# An antibody Fv against a DUF4351 domain-containing protein

The binder covers a largely helical surface on a DUF4351 domain-containing protein from Planktothrix agardhii. Arginines and glutamates alternate with small alanines and glycines, then give way to a stretch richer in isoleucine, leucine and glutamine.

Target: MTQGRAEGRAEGRAEGRAEGRAEGIEIGQINLIKRQLKRQLGELNQSIEDSLSQLSSEQLSALAEAIFDFSSVGDLSSWLETNCPS

Starting Fv: VH: QVQLKESGPGILQPSQTLSLTCSFSGFSLDDDYADISWIRQPSGKGLEWLAHILSDGEEFYNPSLKSRLKISKDTSNNQVFLKITSVDTADTATYYCVQDAMNYWGQGTSVTVSS VL: DIVLTQSPGSLAVSLGQRATISCRASESLLGKKYILLHWYQQKPGQPPKLLIYRASSRASGIPDRFSGSGSRTDFTLTINPVEADDVATYYCQQFRGSSDTFGAGTKLEIK

Predicted starting complex, target first:
Amino acid sequence: MTQGRAEGRAEGRAEGRAEGRAEGIEIGQINLIKRQLKRQLGELNQSIEDSLSQLSSEQLSALAEAIFDFSSVGDLSSWLETNCPS
Amino acid sequence: QVQLKESGPGILQPSQTLSLTCSFSGFSLDDDYADISWIRQPSGKGLEWLAHILSDGEEFYNPSLKSRLKISKDTSNNQVFLKITSVDTADTATYYCVQDAMNYWGQGTSVTVSS
Amino acid sequence: DIVLTQSPGSLAVSLGQRATISCRASESLLGKKYILLHWYQQKPGQPPKLLIYRASSRASGIPDRFSGSGSRTDFTLTINPVEADDVATYYCQQFRGSSDTFGAGTKLEIK
């Protein structure tokens, strides 16, 4: 039996659509922040990219405010360590 | 910069087919969660959802209008299309395309079905 | 279809006061993982702008004087304090059903 999001959508089309859209809107918010960070700081390594993808909506809002104070990737890394403990 | 731009005929006569195009820049229809919706709004009135095409190509339609609607996309040209057949004056509205995940709306295109 | 009933249809609020807008759904909007309701602001001549997603999360760039609550059928958008820039029409949208529906809108004015 094949498992995956596409098959879940085929079997529960309306439910899968709704849950995917609810998940996707936060991914869109994360992608907007990533684009801003890359324009401001340059390329980001995969570890930082992965950390950004794990942020909650509350952490994203805090990052959106902090981004204006960053001048290097090191500032971003430090912020992530402080505000997103593993 | 993400931008969406609707284009359409402006003015139609009843019984014609309305063809709308949404063109994108700043993102790709190949991106995950690149879901696109069409929504319309008659002047001074509320919002009515028309259709939705998911990043994997699945299509969903407003059931009250489904027999008249067709949504499609051209991923290589970064465009989404909507057709509405057999228009009448009730189809007069501003038509918006929307990128759901980033919640970016086009400016809208005005369509008038003249009697 | 899931019907969304917004109330009031319009309201006038003094600057600095609280505005409260209600959206009631004919069926629960609580999905498997998420609450499937958004709030939008629309100013004249502009497309709608996302304010609150998934009932209570503020969209990027939205100030904290906008907040949303609700979990099943009764949802509230609160604007506190109201500022002059908030003159607009506000819509709720559900996306749980097989089709999206919007509330009829609530027009906010400054008295």
């Amino acid at each position: 039996m094949t498992q995956g999001r596409a098959e879940g959508r085929a079997e529960g089309r309306a439910e899968g659509r709704a849950e995917g859209r609810a998940e996707g809107i936060e991914i869109g918010q994360i992608n907007l922040i990533k684009r801003q960070l890359k324009r401001q700081l340059g390329e980001l390594n995969q570890s930082i990219e992965d950390s950004l993808s794990q942020l909650s909506s509350e952490q994203l809002s805090a990052l959106a405010e902090a981004i204006f104070d960053f001048s290097s990737v090191g500032d971003l890394s430090s912020w992530l360590e402080t505000n997103c403990p593993s | 910069q993400v931008q969406l731009k609707e284009s359409g005929p402006g003015i139609l006569q009843p019984s014609q087919t309305l063809s709308l195009t949404c063109s994108f820049s700043g993102f790709s229809l190949d991106d995950d969660y690149a879901d696109i919706s069409w929504i319309r709004q008659p002047s001074g009135k509320g919002l009515e959802w028309l259709a939705h095409i998911l990043s994997d190509g699945e299509e969903f339609y407003n059931p009250s209008l489904k027999s008249r609607l067709k949504i499609s996309k051209d991923t290589s040209n970064n465009q989404v299309f909507l057709k509405i057949t057999s228009v009448d004056t009730a189809d007069t509205a501003t038509y918006y395309c929307v990128q759901d995940a980033m919640n970016y709306w086009g400016q809208g295109t005005s369509v008038t079905v003249s009697s | 279809d899931i019907v969304l009933t917004q109330s009031p249809g319009s309201l006038a609020v003094s600057l600095g006061q609280r505005a409260t807008i209600s959206c009631r759904a004919s069926e629960s909007l609580l999905g498997k993982k998420y609450i499937l309701l958004h709030w939008y602001q629309q100013k004249p001549g502009q497309p709608p702008k996302l304010l609150i997603y998934r009932a209570s999360s503020r969209a990027s760039g939205i100030p904290d004087r906008f907040s949303g609550s609700g979990s099943r059928t009764d949802f509230t958008l609160t604007i506190n304090p109201v500022e002059a820039d908030d003159v607009a029409t506000y819509y709720c949208q559900q996306f749980r059903g097989s089709s999206d529906t919007f509330g009829a809108g609530t027009k906010l004015e400054i008295k």

All structures and outcomes here are computed predictions; binding has not been measured. Binder residues carry H: (heavy chain) or L: (light chain), target residues have no prefix, and numbering is sequential along each chain. Each mutant is compared with the parent sequence, the best design so far, and its edits are kept only if it ranks higher.

## H:Tyr33Phe, H:Asp56Thr and L:Asp100Ile

H:Tyr33 rests against Gly24 and Ile27, H:Asp56 has no steady partner, and L:Asp100 forms salt bridges with Arg17 and Arg21. The mutant ranks far lower. It cannot be placed reliably on the target, so contacts cannot show whether the lost hydroxyl or either lost charge is responsible.

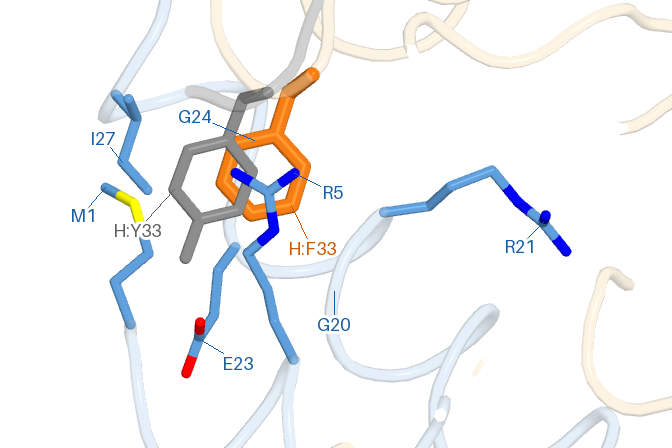
H:Tyr33Phe, with the old side chain gray, the new one orange and target residues, including Gly24 and Ile27, blue. In every panel, a dashed line is a polar contact in that particular model; the text goes by what most predictions agree on, which may be fewer bonds.

## L:Arg54His and L:Ser57Tyr

In CDR-L2, L:Arg54 touches Ala22 and Ile25, hydrogen-bonds to the Ala22 backbone and pairs with Glu26; L:Ser57 grazes the target's Ser57. Predicted binding is improved, and both edits are kept. Histidine retains the backbone bond, L:Tyr57 lies against Ser57 and Glu58, and Glu26 trades its salt bridge for a hydrogen bond from L:Tyr34. The added ring may help by covering more surface, though neither edit is tested alone.

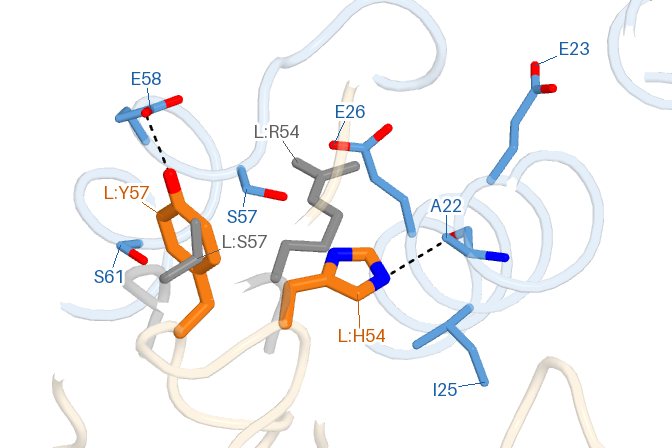
L:Arg54His and L:Ser57Tyr beside Ala22, Glu26, Ser57 and Glu58.

## L:Ser60Phe

L:Ser60, also in CDR-L2, touches Leu32 and makes a backbone hydrogen bond to Gln29. The edit is predicted to strengthen binding and joins the parent sequence. Phenylalanine preserves both contacts and reaches Ile33, Gln36 and Ala64, probably burying a largely nonpolar patch that serine is too small to cover.

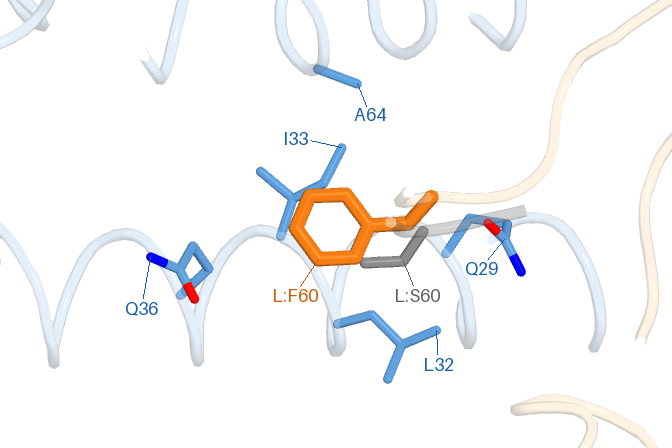
L:Ser60Phe with Gln29, Leu32, Ile33, Gln36 and Ala64.

## L:Asp100Gln

From CDR-L3, L:Asp100 pairs with Arg17 and Arg21. Predicted binding is essentially unchanged. Neutral glutamine only brushes Arg21, but H:Glu58 switches from Arg13 to Arg17, which may offset the lost salt bridges.

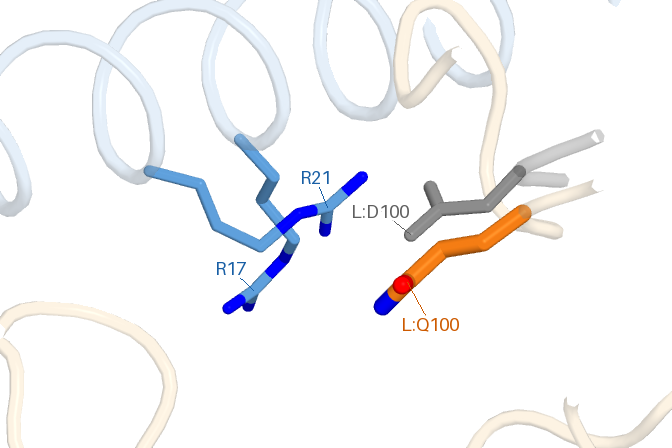
L:Asp100Gln beside Arg17 and Arg21.

## H:His52Leu and L:His54Leu

H:His52, in CDR-H2, leans on Arg21; L:His54 touches Ala22 and Ile25 and bonds to the Ala22 backbone. The mutant ranks about level with the parent sequence. H:Leu52 adds contact with Arg17 and L:Leu54 with Glu26, so broader packing may compensate for the missing hydrogen bond.

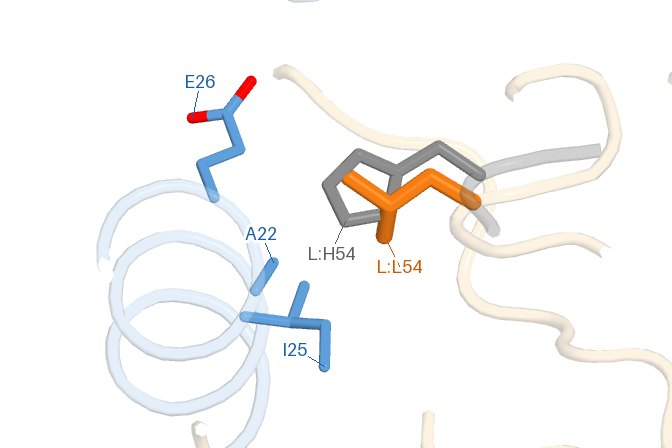
L:His54Leu with Ala22, Ile25 and Glu26.

## H:Asp100Trp, H:Tyr104Phe and L:His54Tyr

In CDR-H3, H:Asp100 pairs with Arg21 and H:Tyr104 meets Leu32, while L:His54 sits against Ala22 and Ile25. Together the edits are predicted to destabilize the complex. H:Phe104 still meets Leu32, and L:Tyr54 extends to Glu26 and Ser57. Tryptophan covers Arg21 and Ile25 and bonds to the Arg21 backbone, but forfeits the salt bridge, one plausible cost.

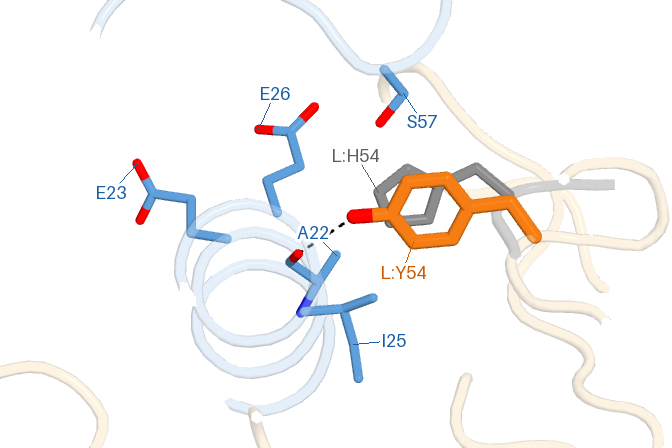
L:His54Tyr with Ala22, Ile25, Glu26 and Ser57.

## L:Tyr53Ala and L:Phe95Tyr

The framework residue L:Tyr53 spans Ile25, Gln29 and Ser57, hydrogen-bonding to the last; L:Phe95, in CDR-L3, covers Ala18, Arg21 and Ala22. Predicted binding is greatly reduced. Alanine scarcely reaches Ile25, while L:Tyr95 exchanges Ala18 for Ile25. Losing the framework ring seems the likelier cause, although the added hydroxyl could contribute.

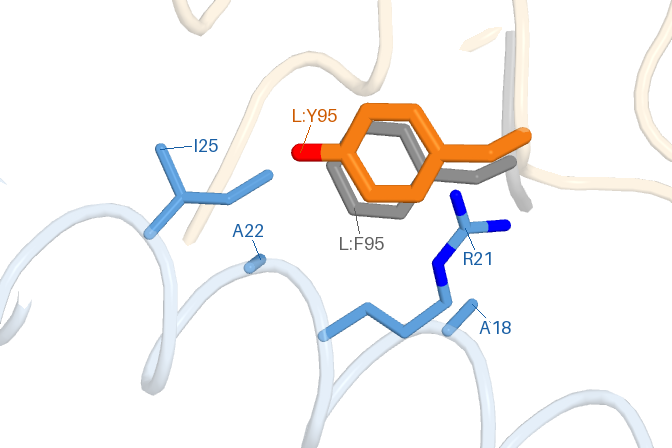
L:Phe95Tyr with Ala18, Arg21, Ala22 and Ile25.

## H:Tyr104Thr and L:Arg58Lys

H:Tyr104 touches Leu32, and L:Arg58 in CDR-L2 pairs with Glu65. The ranking holds about steady. Lysine conserves the charge and the salt bridge. Threonine loses Leu32, perhaps at little cost because H:Met102 and L:Phe60 also cover it.

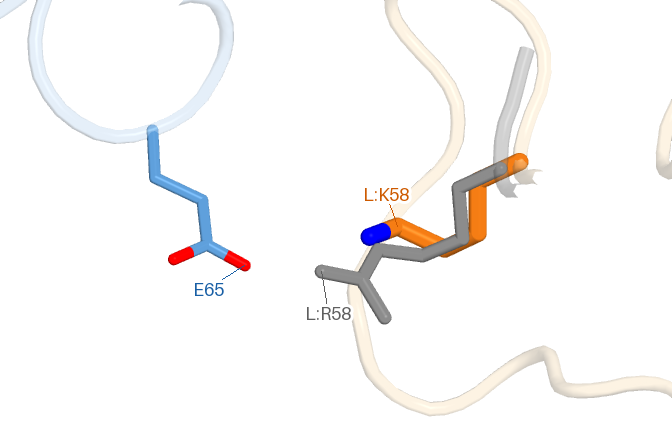
L:Arg58Lys beside Glu65.

## H:Met102Phe, L:His54Arg and L:Phe60Ser

H:Met102, in CDR-H3, lies along Gly28, Asn31, Leu32 and Arg35. L:His54 meets Ala22 and Ile25, and L:Phe60 covers the patch around Ile33. This combination is predicted to weaken binding sharply. H:Phe102 retains only Gly28 and L:Ser60 merely grazes Gln29, although L:Arg54 regains the Glu26 salt bridge. Uncovering Leu32 and its neighbours from both chains probably contributes.

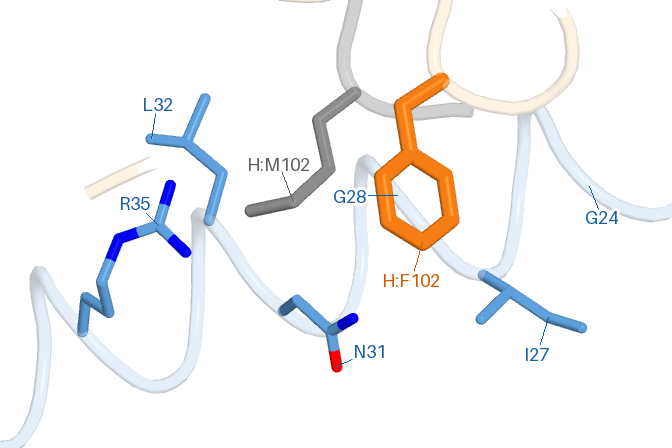
H:Met102Phe with Gly28, Asn31, Leu32 and Arg35.

## H:Asp100Thr and L:Phe60Ser

H:Asp100 pairs with Arg21, while L:Phe60 contacts Leu32, Ile33, Gln36 and Ala64. The mutant ranks lower. Threonine cannot form the salt bridge, and serine keeps only Leu32 and the backbone bond to Gln29. Reversing the favorable L:Ser60Phe edit could explain the decline, leaving the aspartate's share uncertain.

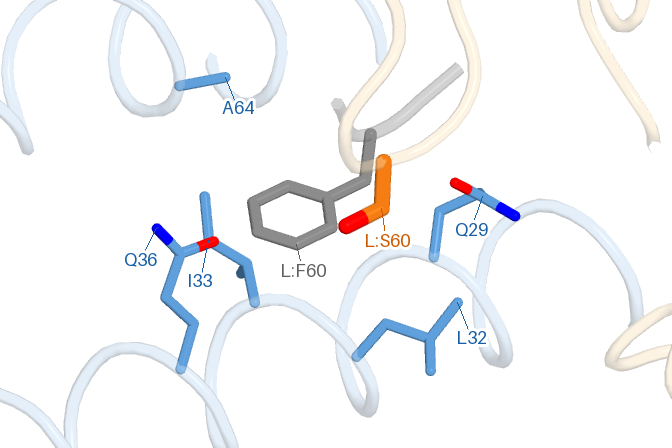
L:Phe60Ser with Gln29, Leu32, Ile33, Gln36 and Ala64.

## H:Ala101Leu, L:Tyr53Trp and L:Phe95Met

H:Ala101, in CDR-H3, touches Gly24; L:Tyr53 spans Ile25, Gln29 and Ser57; L:Phe95 covers Ala18, Arg21 and Ala22. Predicted binding is reduced. Leucine stays on Gly24, tryptophan adds Glu26 and Leu60 but loses the Ser57 hydrogen bond, and methionine leaves both alanines. Those losses may outweigh the extra packing.

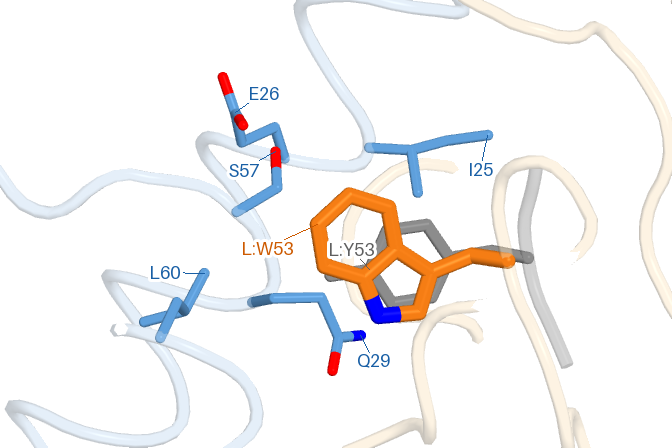
L:Tyr53Trp with Ile25, Glu26, Gln29, Ser57 and Leu60.

## H:Met102Asn

The flexible H:Met102 side chain touches Gly28, Asn31, Leu32 and Arg35. With asparagine, predicted binding is about the same. The shorter, polar residue only skims Gly28 and Asn31, suggesting that methionine's packing is dispensable or that a new salt bridge between L:Lys32 and Glu15 compensates.

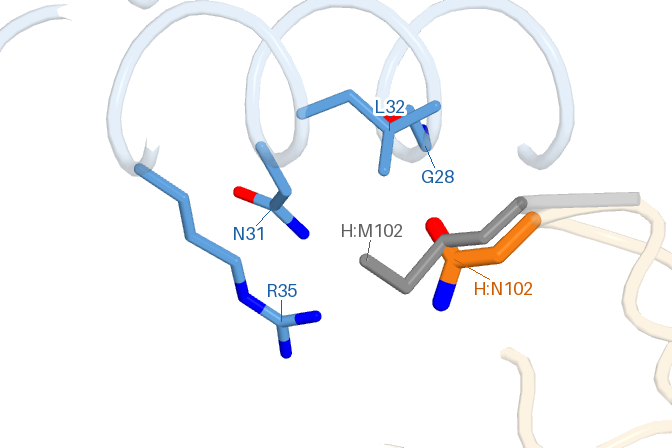
H:Met102Asn with Gly28, Asn31, Leu32 and Arg35.

## H:Ala101Glu, L:Ser98Glu and L:Asp100Glu

H:Ala101 touches Gly24. In CDR-L3, L:Ser98 grazes Ala14 and Arg17, and L:Asp100 pairs with Arg17 and Arg21. The edits are predicted to stabilize the complex, and all three are carried forward. H:Glu101 and the unedited H:Asp35 gain salt bridges to Arg9, L:Glu98 makes a backbone hydrogen bond to Arg17, and L:Glu100 keeps both bridges while lying against the two arginines. Long acidic side chains appear to suit this arginine-rich face, though no single edit can be credited.

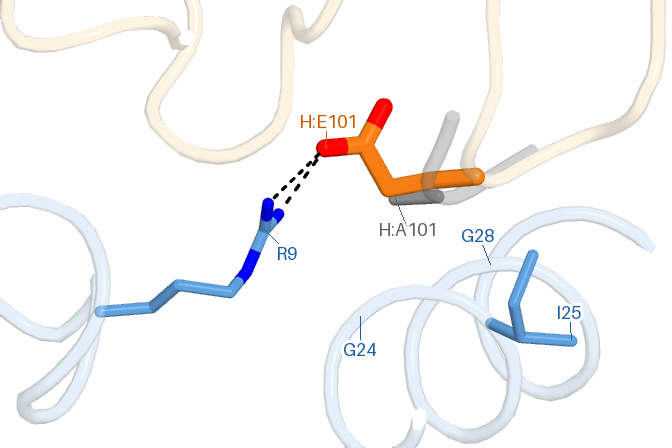
H:Ala101Glu with Arg9 and Gly24.

## H:Met102Leu

H:Met102 now contacts Gly28, Asn31 and Leu32. The mutant ranks alongside the parent sequence. Leucine keeps Gly28 and Leu32, as might be expected of a similar nonpolar residue. Elsewhere, new contacts with Arg13 may balance losses that include the bridge from H:Glu101 to Arg9.

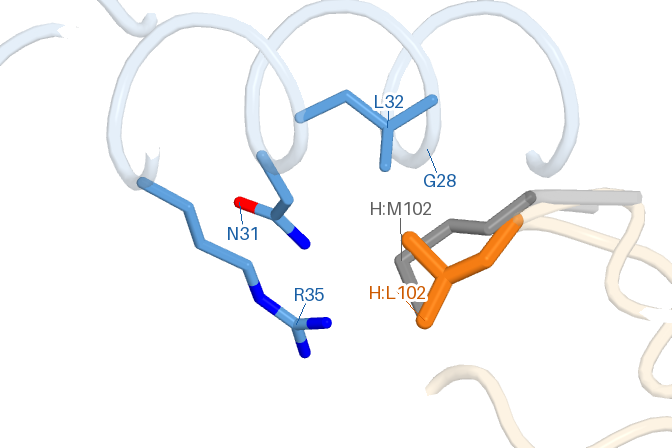
H:Met102Leu with Gly28, Asn31 and Leu32.

## L:Ala59Ser

L:Ala59, in CDR-L2, lies just within reach of Gln29. The edit leaves predicted binding effectively unchanged. Serine hydrogen-bonds to Gln29, while H:Glu101 loses its bridge to Arg9. The new bond may do little more than replace one to water.

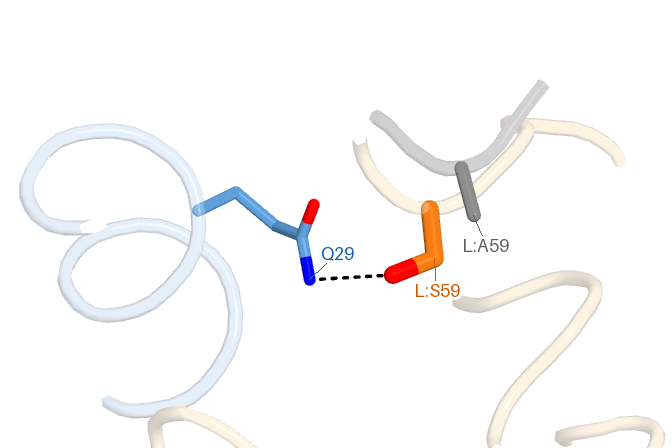
L:Ala59Ser beside Gln29.

## H:Asp100Arg, L:Leu36Thr and L:Tyr53Gln

H:Asp100 pairs with Arg21, L:Leu36 in CDR-L1 touches Ala18, and L:Tyr53 spans Ile25, Gln29 and Ser57. The mutant ranks far lower, and no dependable arrangement of the complex emerges. Repulsion from Arg21 and lost nonpolar packing are reasonable guesses, without modelled contacts to support them.

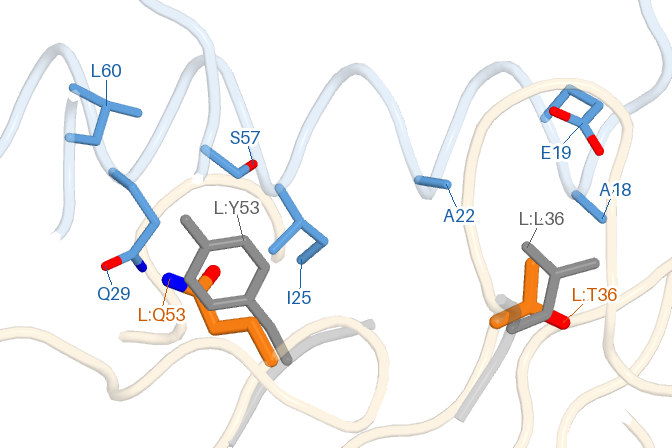
L:Tyr53Gln and L:Leu36Thr laid onto the parent sequence's pose, with Ala18, Ile25, Gln29 and Ser57.

## H:Gly26Ala and L:Tyr34Leu

H:Gly26, in CDR-H1, brushes Arg35; L:Tyr34, in CDR-L1, covers Ala22 and Glu23 and hydrogen-bonds to Glu26. The pair is predicted to weaken binding greatly. Alanine finds no steady partner, leucine keeps only Ala22, and the Fv shifts, losing both bridges to Arg9. The tyrosine may help position the binder, though replacing glycine could also strain its loop.

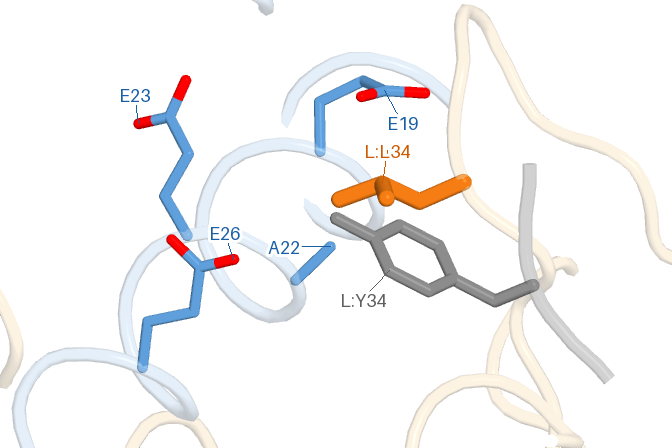
L:Tyr34Leu with Ala22, Glu23 and Glu26.

## The resulting design

The best design combines L:Arg54His, L:Ser57Tyr, L:Ser60Phe, H:Ala101Glu, L:Ser98Glu and L:Asp100Glu. It ranks far higher than the starting Fv, and its interface is predicted with confidence.

Final Fv: VH: QVQLKESGPGILQPSQTLSLTCSFSGFSLDDDYADISWIRQPSGKGLEWLAHILSDGEEFYNPSLKSRLKISKDTSNNQVFLKITSVDTADTATYYCVQDEMNYWGQGTSVTVSS VL: DIVLTQSPGSLAVSLGQRATISCRASESLLGKKYILLHWYQQKPGQPPKLLIYHASYRAFGIPDRFSGSGSRTDFTLTINPVEADDVATYYCQQFRGESETFGAGTKLEIK

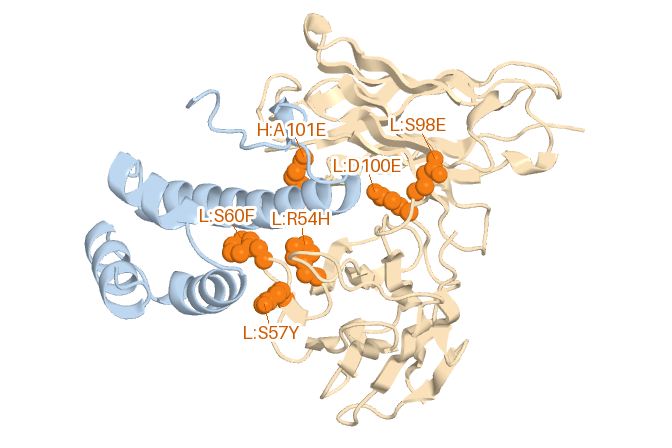
The final complex, with the target pale blue, the binder pale orange and side chains that differ from the start as orange spheres.

## What this target wants from a binder

The predictions favor acidic side chains facing Arg9, Arg17 and Arg21, supplied by H:Asp35, H:Asp100, H:Glu101 and L:Glu100. Not every salt bridge is essential, since glutamine is tolerated at L:100.

Further along the target, they favor aromatic rings. The clearest case, isolated by a single edit, is L:Phe60 over Leu32, Ile33 and Ala64. Combined edits also point to L:Tyr34, L:Tyr53 and L:Tyr57, which couple packing with hydrogen bonds to Glu26, Ser57 and Glu58, respectively. There is more latitude at H:102, which accepts leucine or asparagine, and apparently at H:52, H:104 and L:54.

The predictions argue against shrinking L:Phe60 and, less directly, against replacing H:Asp100, L:Tyr34, L:Tyr53 or L:Phe95: every mutant that does so ranks lower, though each carries other edits too. Extra bulk or an extra hydrogen bond does not by itself ensure better predicted binding.